The target is the divalent-cation tolerance protein CutA from Planctomycetia.

Target sequence: MKISRITFTIDNLEKGEKIASELLERRWIACVQVCAPIQSVYRWKGKMEHSKEWKFDLKTTLEGTPSVVQFIRENHSYEVPEILTEETISANPEFSQWILEECSGL

Starting antibody Fv, numbered sequentially along each chain: VH: QVHLQQSGAELLRPGTSVKMSCKASGYISKRDRIGWTKQRPGHGLEWIGDINLNSGITNYNEKFKGKATLTADKSSSTAYMQFSSLTSEDSAIYYCARTDYDLVDDTLDYYWGQGTSVTVSS VL: DIILTQDELSNPVTSGESVSISCRSSKSLQSLYLKERLNWFLQRPGQSPQLLIYLVSNRASGVSDRFSGSGSGTDFTLEISRVKAEDVGVYYCQQYRGGRATFGGGTKLEIK

Modelled complex:
């Protein structure tokens, strides 16, 4: 069974921590790494924009990915949040097995 | 104002199934869920599970997995609960409740339907 | 599973009195980042339940300031001041940690 990496960004650390904590408590993800702070640069309505954000890096099962993504969408403060999913082939099988075991709430 | 309208009372035989409905009116947010709760006569409240009206994502009490099936029709803002293999212990009032829990802003709206009476008699 | 225990009130309450209703959780509801998810409901005779208090201490819209909630961890309390006839019914606490709710057994309030 393959594992999934899900990343999302948000401009408020506390809000991101609440989202990640709920996913952990539900056992929908195995762990989260917070990569913060970051500078986001993008074009919005014809202007170059800059913002400070935090990047949350979540690990879960491939099967659980749609539920995790939908939960982030439901609870994110943005109307169109950055949420990316990546299927991984882990080089460490013990870590992959641990993720499968920890994601028991799906 | 948010209003929930539940389907009418049911009289059923053991071993059959029932499907009851809960229609929400008013604005439905992306966070809105319809939860279902059982109350037998003279007993307290027992949570069965809930469903997000927009995504269809469910969450069940382990006791009711395999017994209850929750579905939703987004276009009609209606949630359904199907109970299988009915017994006399399934005789109860079943409430739906609409919740909008905003975990980032720490707010909660919580509204109950009127209940659906289910009687299972042999 | 998180079990909520509510004590019974030993006697009917005199109108105008204050009453405390307890709710004890089998597991702590404390979280590092999340508010404690404990709600209080009133079910009046023949009616659907009504939300009174959410997240331990917040009054729901339209709920009298005679109702207040407090507590933390495993011990929670609903206070009702100046009890009125309209307060008669069964009071339930509910937790919903991890999106999975359980209810206490209920505490019946009667007025003599």
């Amino acid at each position: 069974m393959k594992i999934s990496r899900i990343t999302f960004t948000i401009d408020n650390l506390e809000k991101g921590e609440k989202i990640a904590s709920e996913l952990l408590e539900r056992r929908w993800i195995a762990c989260v790494q917070v990569c913060a702070p970051i500078q986001s640069v993008y074009r919005w309505k014809g202007k170059m924009e800059h913002s400070k954000e935090w990047k949350f890096d979540l690990k879960t099962t491939l099967e659980g990915t749609p539920s995790v993504v939908q939960f982030i969408r439901e609870n994110h403060s943005y109307e169109v949040p950055e949420i990316l999913t990546e299927e991984t082939i882990s080089a460490n099988p013990e870590f992959s097995q641990w993720i499968l075991e920890e994601c028991s709430g799906l | 104002q948010v209003h929930l309208q539940q389907s009418g009372a049911e009289l059923l035989r053991p071993g059959t199934s029932v499907k009851m409905s809960c229609k929400a009116s008013g604005y439905i947010s992306k966070r809105d869920r319809i939860g279902w709760t059982k109350q037998r006569p003279g007993h307290g409240l027992e949570w069965i599970g809930d469903i997000n009206l927009n995504s269809g994502i469910t969450n069940y009490n382990e006791k009711f997995k395999g017994k209850a099936t929750l579905t939703a029709d987004k276009s009609s803002s209606t949630a359904y609960m199907q109970f299988s293999s009915l017994t006399s212990e399934d005789s109860a009032i079943y409430y739906c409740a609409r919740t909008d829990y905003d975990l980032v802003d720490d707010t909660l709206d919580y509204y109950w339907g009127q209940g659906t009476s289910v009687t299972v008699s042999s | 599973d998180i079990i909520l225990t509510q004590d019974e009130l030993s006697n009917p309450v005199t109108s105008g009195e204050s009453v405390s209703i307890s709710c004890r959780s089998s597991k702590s509801l404390q979280s590092l980042y999340l508010k404690e998810r404990l709600n209080w409901f009133l079910q009046r005779p023949g009616q659907s339940p009504q939300l009174l208090i959410y997240l331990v201490s917040n009054r729901a819209s339209g709920v009298s300031d005679r109702f207040s909630g407090s507590g933390s961890g495993t011990d929670f309390t609903l206070e009702i001041s100046r009890v009125k006839a309209e307060d008669v019914g069964v009071y339930y606490c509910q937790q919903y940690r991890g999106g999975r709710a359980t209810f206490g057994g209920g505490t019946k309030l009667e007025i003599k």

All structures and effects on binding described here are a model's predictions, not experimental measurements.

## Round 1

Heavy L103E/light Y33S greatly reduced predicted binding. In the starting design, heavy L103 in CDR-H3 lay against target K18, E22, F71 and N75, while light Y33 in CDR-L1 covered target E17 and S21. The mutant could not be docked reliably, so its contacts are unknown. Placing a carboxylate near target F71 and E22 was plausibly costly, as was losing the ring.

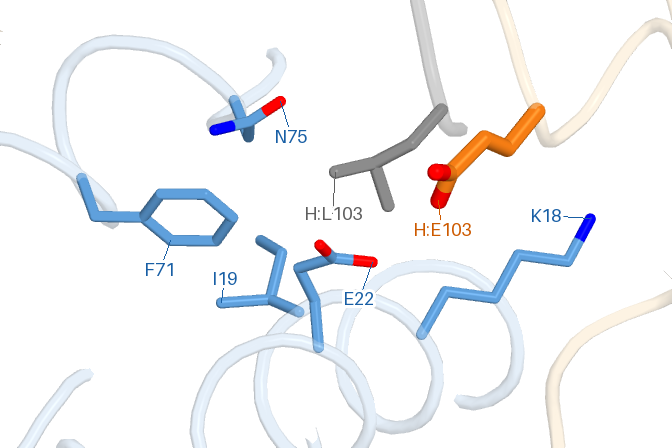
Heavy L103E near target K18, E22, F71 and N75, with the old side chain gray, the new one orange and target residues blue. These views use one predicted model apiece and draw its polar contacts as dashes; the text counts only contacts that most of the models share.

## Round 2

With heavy L103Y/light Y33H/light G98D, predicted binding fell sharply. Heavy Y103 kept target E22 and F71 and hydrogen-bonded to R26, but left K18 and N75. Light H33 retained the tyrosine's contacts, and light D98 in CDR-L3 only grazed the target. Light R37 replaced light R97 as the salt-bridge partner of target E25. A poorly fitting tyrosine or an added acid near target E22 and E25 could have been responsible.

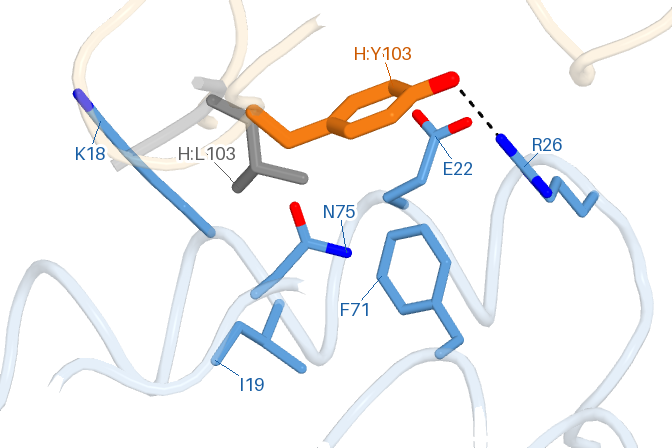
Heavy L103Y among target K18, E22, R26, F71 and N75.

## Round 3

Light Y33F/L34A reduced predicted binding. The phenylalanine still covered target E17 and S21, but the alanine lost the leucine's hold on target K18, S21 and E22. Shortening light 34 was the likelier cause, since a leucine can shield the carbon stems of charged helix residues that a methyl group cannot reach.

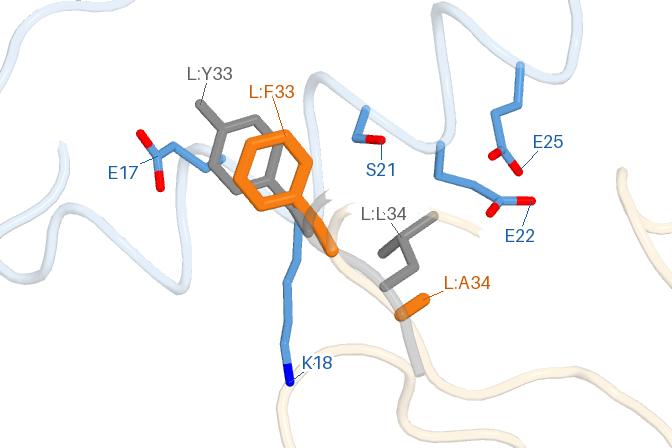
Light Y33F/L34A beside target E17, K18, S21 and E22.

## Round 4

Heavy S55D/heavy L103P/light L34D brought a large reduction in predicted binding. The model found no dependable arrangement of the complex. Heavy S55 in CDR-H2 had hydrogen-bonded to target E74 and light L34 had touched target E22, so each aspartate probably faced another acid. Proline may also have distorted CDR-H3, but these effects could not be separated.

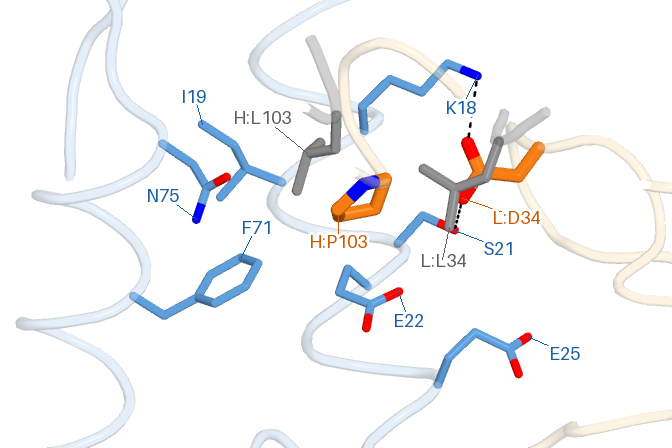
Heavy L103P and light L34D near target K18, S21, E22, F71 and N75.

## Round 5

Predicted binding was reduced by light G99K. The CDR-L3 glycine had only brushed target E22 and R26. The lysine hydrogen-bonded to the backbone of target G105, and light R37 gained a salt bridge to target E25. These additions do not explain the decline, though the loop may have needed glycine's flexibility.

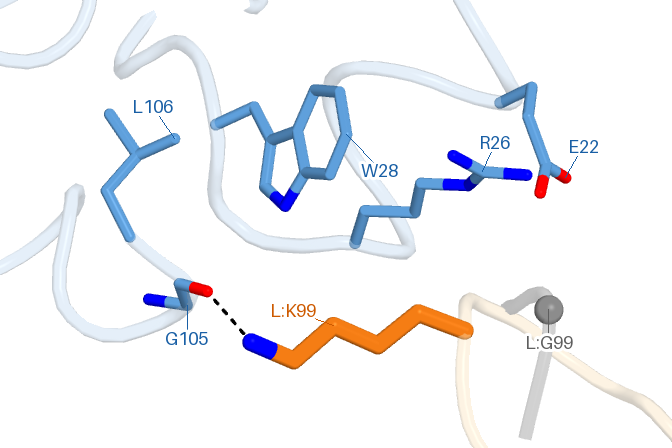
Light G99K with target E22, R26, W28 and G105.

## Round 6

Light G98A left predicted binding essentially unchanged. Where the glycine had skimmed target E22, E25 and R26, the new methyl group rested on R26. That contact brought no evident benefit on its own, and the starting sequence remained the best design so far.

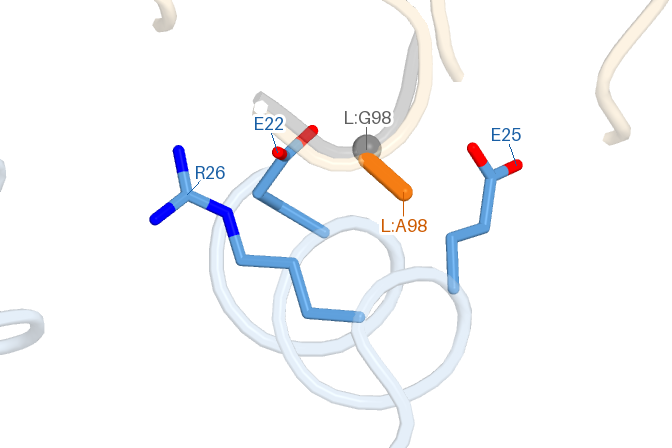
Light G98A next to target E22, E25 and R26.

## Round 7

After heavy D106R/light R37M, predicted binding was greatly reduced. Heavy D106 in CDR-H3 had formed a salt bridge with target K18, and light R37 in CDR-L1 another with target E22. No trustworthy pose emerged for the mutant. It had lost both charge pairings and presumably set an arginine against the target's lysine.

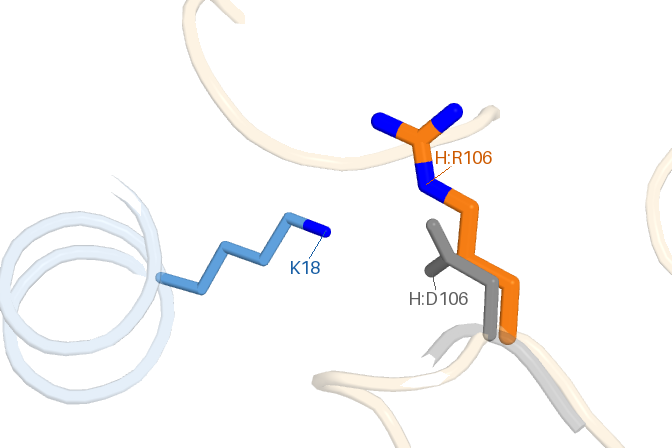
Heavy D106R and target K18.

## Round 8

Heavy N52H/light R97K left predicted binding about where it was. In CDR-H2, the histidine preserved the asparagine's hydrogen bond to target E74 and leaned on Q70 and E74, while heavy S55 lost its bond to E74. The shorter light K97 scarcely reached target E25, giving up the arginine's salt bridge. Gains and losses may have cancelled, and neither mutation was kept.

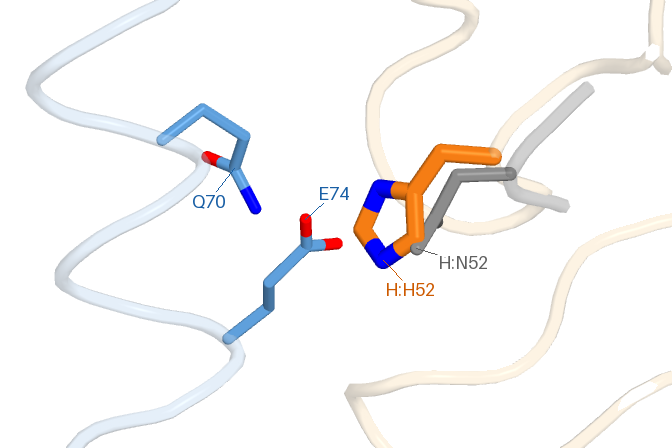
Heavy N52H beside target Q70 and E74.

## Round 9

Light Y33F alone made no appreciable difference to predicted binding and was set aside. The ring lay over target E17 and S21 with or without its hydroxyl, suggesting that the hydroxyl contributed little. This also pointed to light L34A as the source of the loss in round 3.

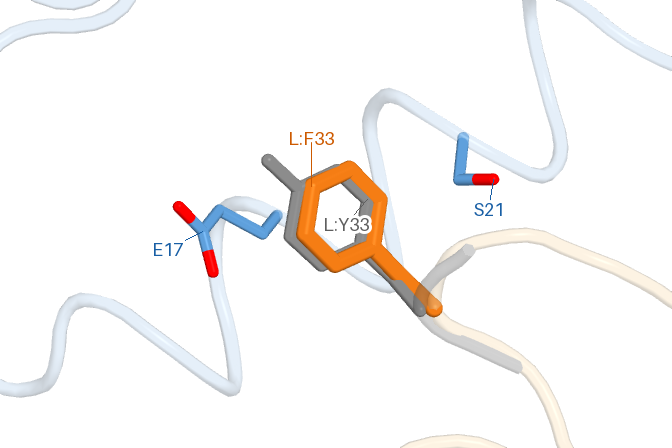
Light Y33F over target E17 and S21.

## Round 10

Heavy V104L improved predicted binding. The CDR-H3 valine had touched target K15 and hydrogen-bonded through its backbone to K18. Leucine kept both interactions and extended to target I19 and S77, while light L34 picked up target E25. The longer side chain probably filled partly hydrophobic space beyond valine's reach. This became the best design so far.

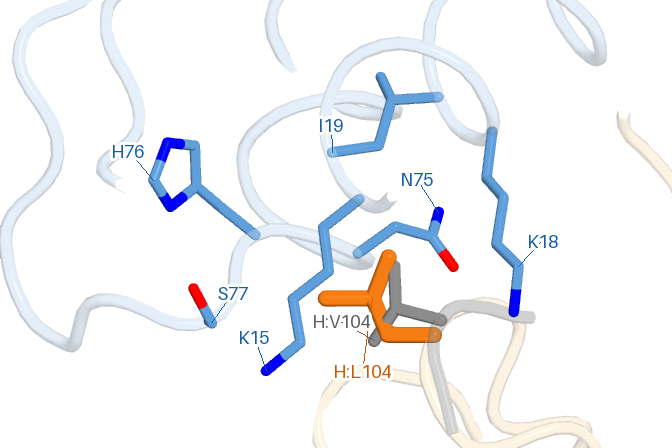
Heavy V104L among target K15, K18, I19 and S77.

## Round 11

With light S31A/G98A, predicted binding improved, and both mutations were carried forward. Light 31 in CDR-L1 exchanged a hydrogen bond to target E25 for nonpolar contact with it, and light A98 settled against target E25 and R26. The backbone of light L32 gained a hydrogen bond to target S21, while light L34 let go of E25.

Light G98A had been neutral in round 6, so the gain may have come from S31A or from the combination, now alongside heavy L104. Two methyl groups perhaps let the light-chain loops sit more snugly on the helix.

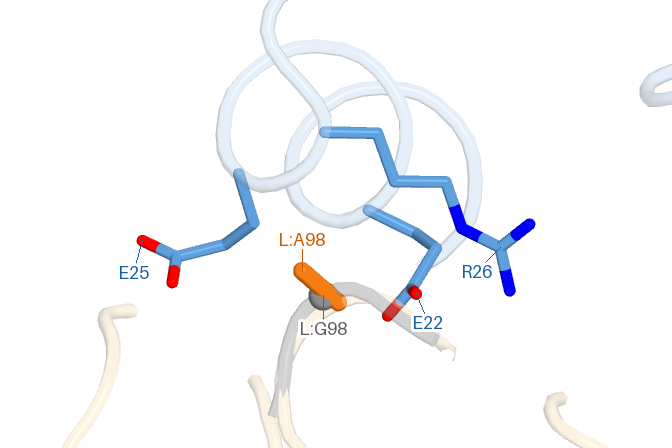
Light G98A alongside target E22, E25 and R26.

## Round 12

Predicted binding was effectively unchanged by light Y33F/R97K, which was not adopted. Either ring at light 33 touched target E17, and this time the lysine maintained the salt bridge to target E25. Light R37 lost its pairing with target E22 at no apparent cost, suggesting that this pairing was dispensable.

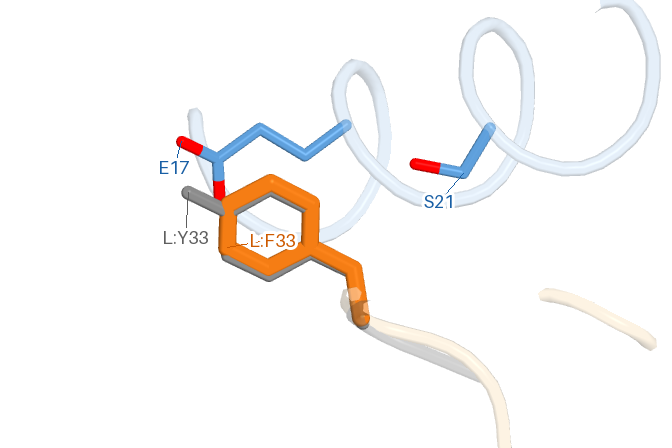
Light Y33F near target E17 and S21.

## Round 13

Heavy N52F/L104F reduced predicted binding substantially. Heavy F52 could not reproduce the asparagine's hydrogen bond and hardly met target E74. Heavy F104 kept target K15, I19 and S77 and reached N75, but the backbone hydrogen bond to target K18 passed to heavy L103, which lost target F71 and N75. Heavy R33 also came close to the like-charged target R26. The ring at heavy 104 may have crowded its neighbour, although either mutation could have contributed.

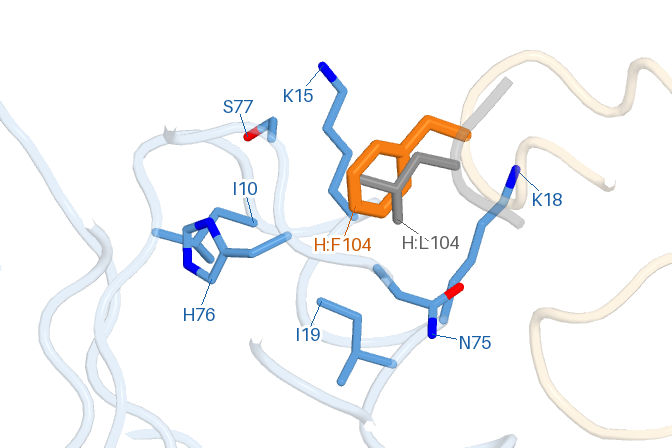
Heavy L104F among target K15, K18, I19, N75 and S77.

## Round 14

Heavy I57S/heavy Y110E/light Y33F improved predicted binding and became the best design so far. Heavy 57 in CDR-H2 traded nonpolar contact with target Q70 for a hydrogen bond to E74. Heavy R33 formed a salt bridge with that glutamate as heavy N52 released it, and heavy D105 paired with target K15. Light F33 touched target S21 as well as E17. Light R37 lost its salt bridge to target E22 but also escaped the nearby positive charge of R26.

Heavy 110 in CDR-H3 made no lasting target contact as either residue, so any effect was probably indirect. Light Y33F had been neutral before, which made the heavy-chain mutations the likelier contributors, but neither was tested alone.

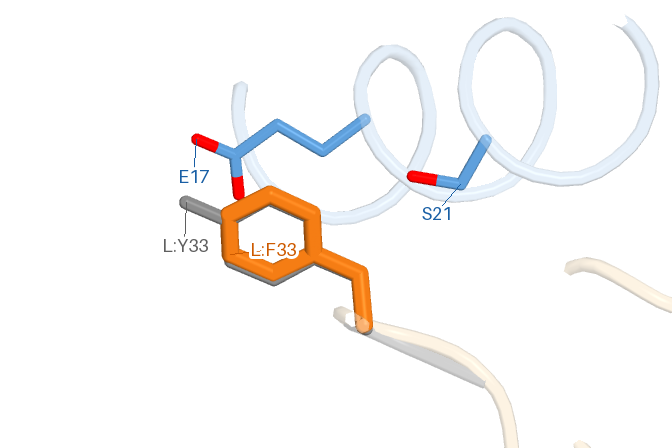
Light Y33F against target E17 and S21.

## Round 15

Light F33Y/L34E reduced predicted binding. The restored tyrosine added contact with target K18. The glutamate hydrogen-bonded to target S21 and the backbone of E22, but left K18 and sat close to the negative charge of E22. Heavy L103 lost target I19, light A31 lost target E25, and light L32 lost its bond to target S21. Since the two rings had seemed interchangeable, replacing leucine with an acid was the more probable cause.

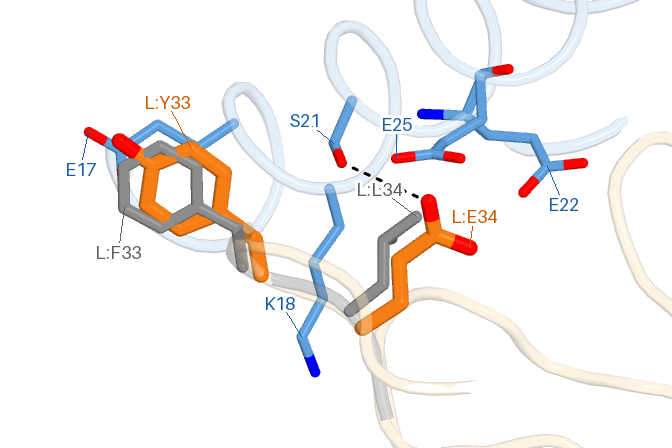
Light F33Y/L34E beside target E17, K18, S21 and E22.

## Round 16

A large reduction in predicted binding followed heavy L103I/L104F. Heavy I103 touched and hydrogen-bonded to target K18 but no longer reached I19, F71 or N75. Heavy F104 kept its own backbone bond to K18 and exchanged target H76 for N75, and heavy D105 lost its salt bridge to target K15. As in round 13, phenylalanine at heavy 104 coincided with heavy 103 leaving target F71 and N75. Crowding was again plausible, though isoleucine's branching near the backbone may also have fitted poorly.

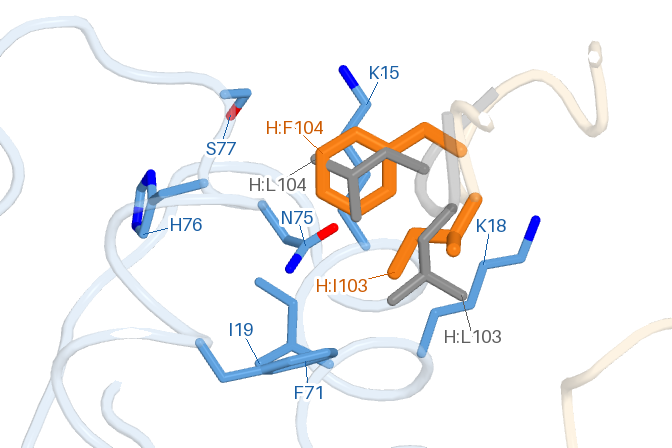
Heavy L103I/L104F among target K15, K18, I19, F71, N75 and S77.

## Round 17

Heavy S57G/heavy D106Y/light A98G greatly reduced predicted binding. Heavy G57 gave up the hydrogen bond to target E74, heavy Y106 merely lay against target K18 without balancing its charge, and light G98 made only glancing contact with target E25 and R26. Heavy L104 also lost target H76, and heavy D105 its pairing with target K15. Losing the lysine salt bridges probably mattered, but no single mutation could be blamed.

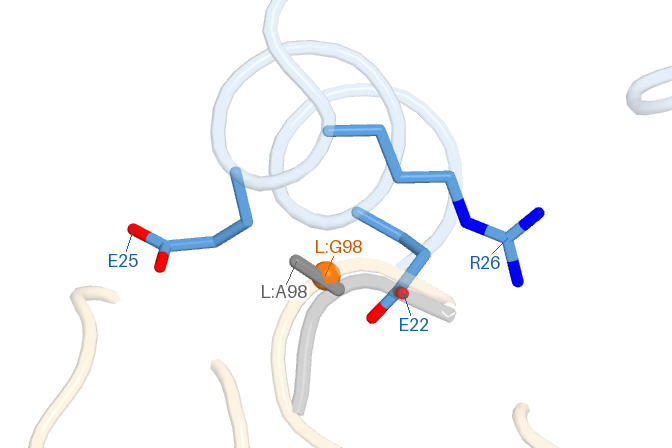
Light A98G near target E22, E25 and R26.

## What the predictions favor

The best design overall came from round 14. It carried heavy I57S/V104L/Y110E and light S31A/Y33F/G98A, with a confidently modelled interface and predicted binding greatly improved over the start.

Final sequence: VH: QVHLQQSGAELLRPGTSVKMSCKASGYISKRDRIGWTKQRPGHGLEWIGDINLNSGSTNYNEKFKGKATLTADKSSSTAYMQFSSLTSEDSAIYYCARTDYDLLDDTLDEYWGQGTSVTVSS VL: DIILTQDELSNPVTSGESVSISCRSSKSLQALFLKERLNWFLQRPGQSPQLLIYLVSNRASGVSDRFSGSGSGTDFTLEISRVKAEDVGVYYCQQYRAGRATFGGGTKLEIK

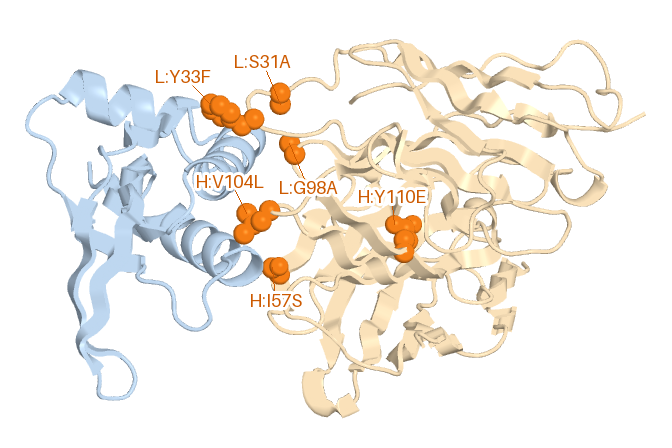
The whole final complex, with the target pale blue, the binder pale orange and side chains that differ from the start as orange spheres.

The predictions favored leucines at heavy 103 and 104, covering target I19, F71 and N75 through S77 as well as K15 and K18. Heavy V104L was the only mutation to improve predicted binding on its own. Every variant that replaced heavy L103 or put phenylalanine at heavy 104 fared much worse, though all carried more than one mutation. Next to the leucines, heavy D105 and D106 supplied negative partners for target K15 and K18.

Along the target helix from E17 to R26, the model preferred largely nonpolar cover from the light chain: phenylalanine or tyrosine at 33, leucine at 34, and alanines at 31 and 98, which helped as a pair. Light R97 paired with target E25, with lysine tolerated in its place. At the other side of the site, target E74 was met by polar and positive groups from heavy R33, S55 and S57, while heavy K30 hydrogen-bonded to the backbone of target R73 and H76.

The predictions argued against acids facing target E22, E25 or E74, removing the acid opposite target K18, shrinking light L34, lysine at light 99, and aromatic bulk at heavy 103 or 104. Extra hydrogen bonds alone were a poor guide, and the better designs kept close-fitting leucines at the centre with complementary charges around them.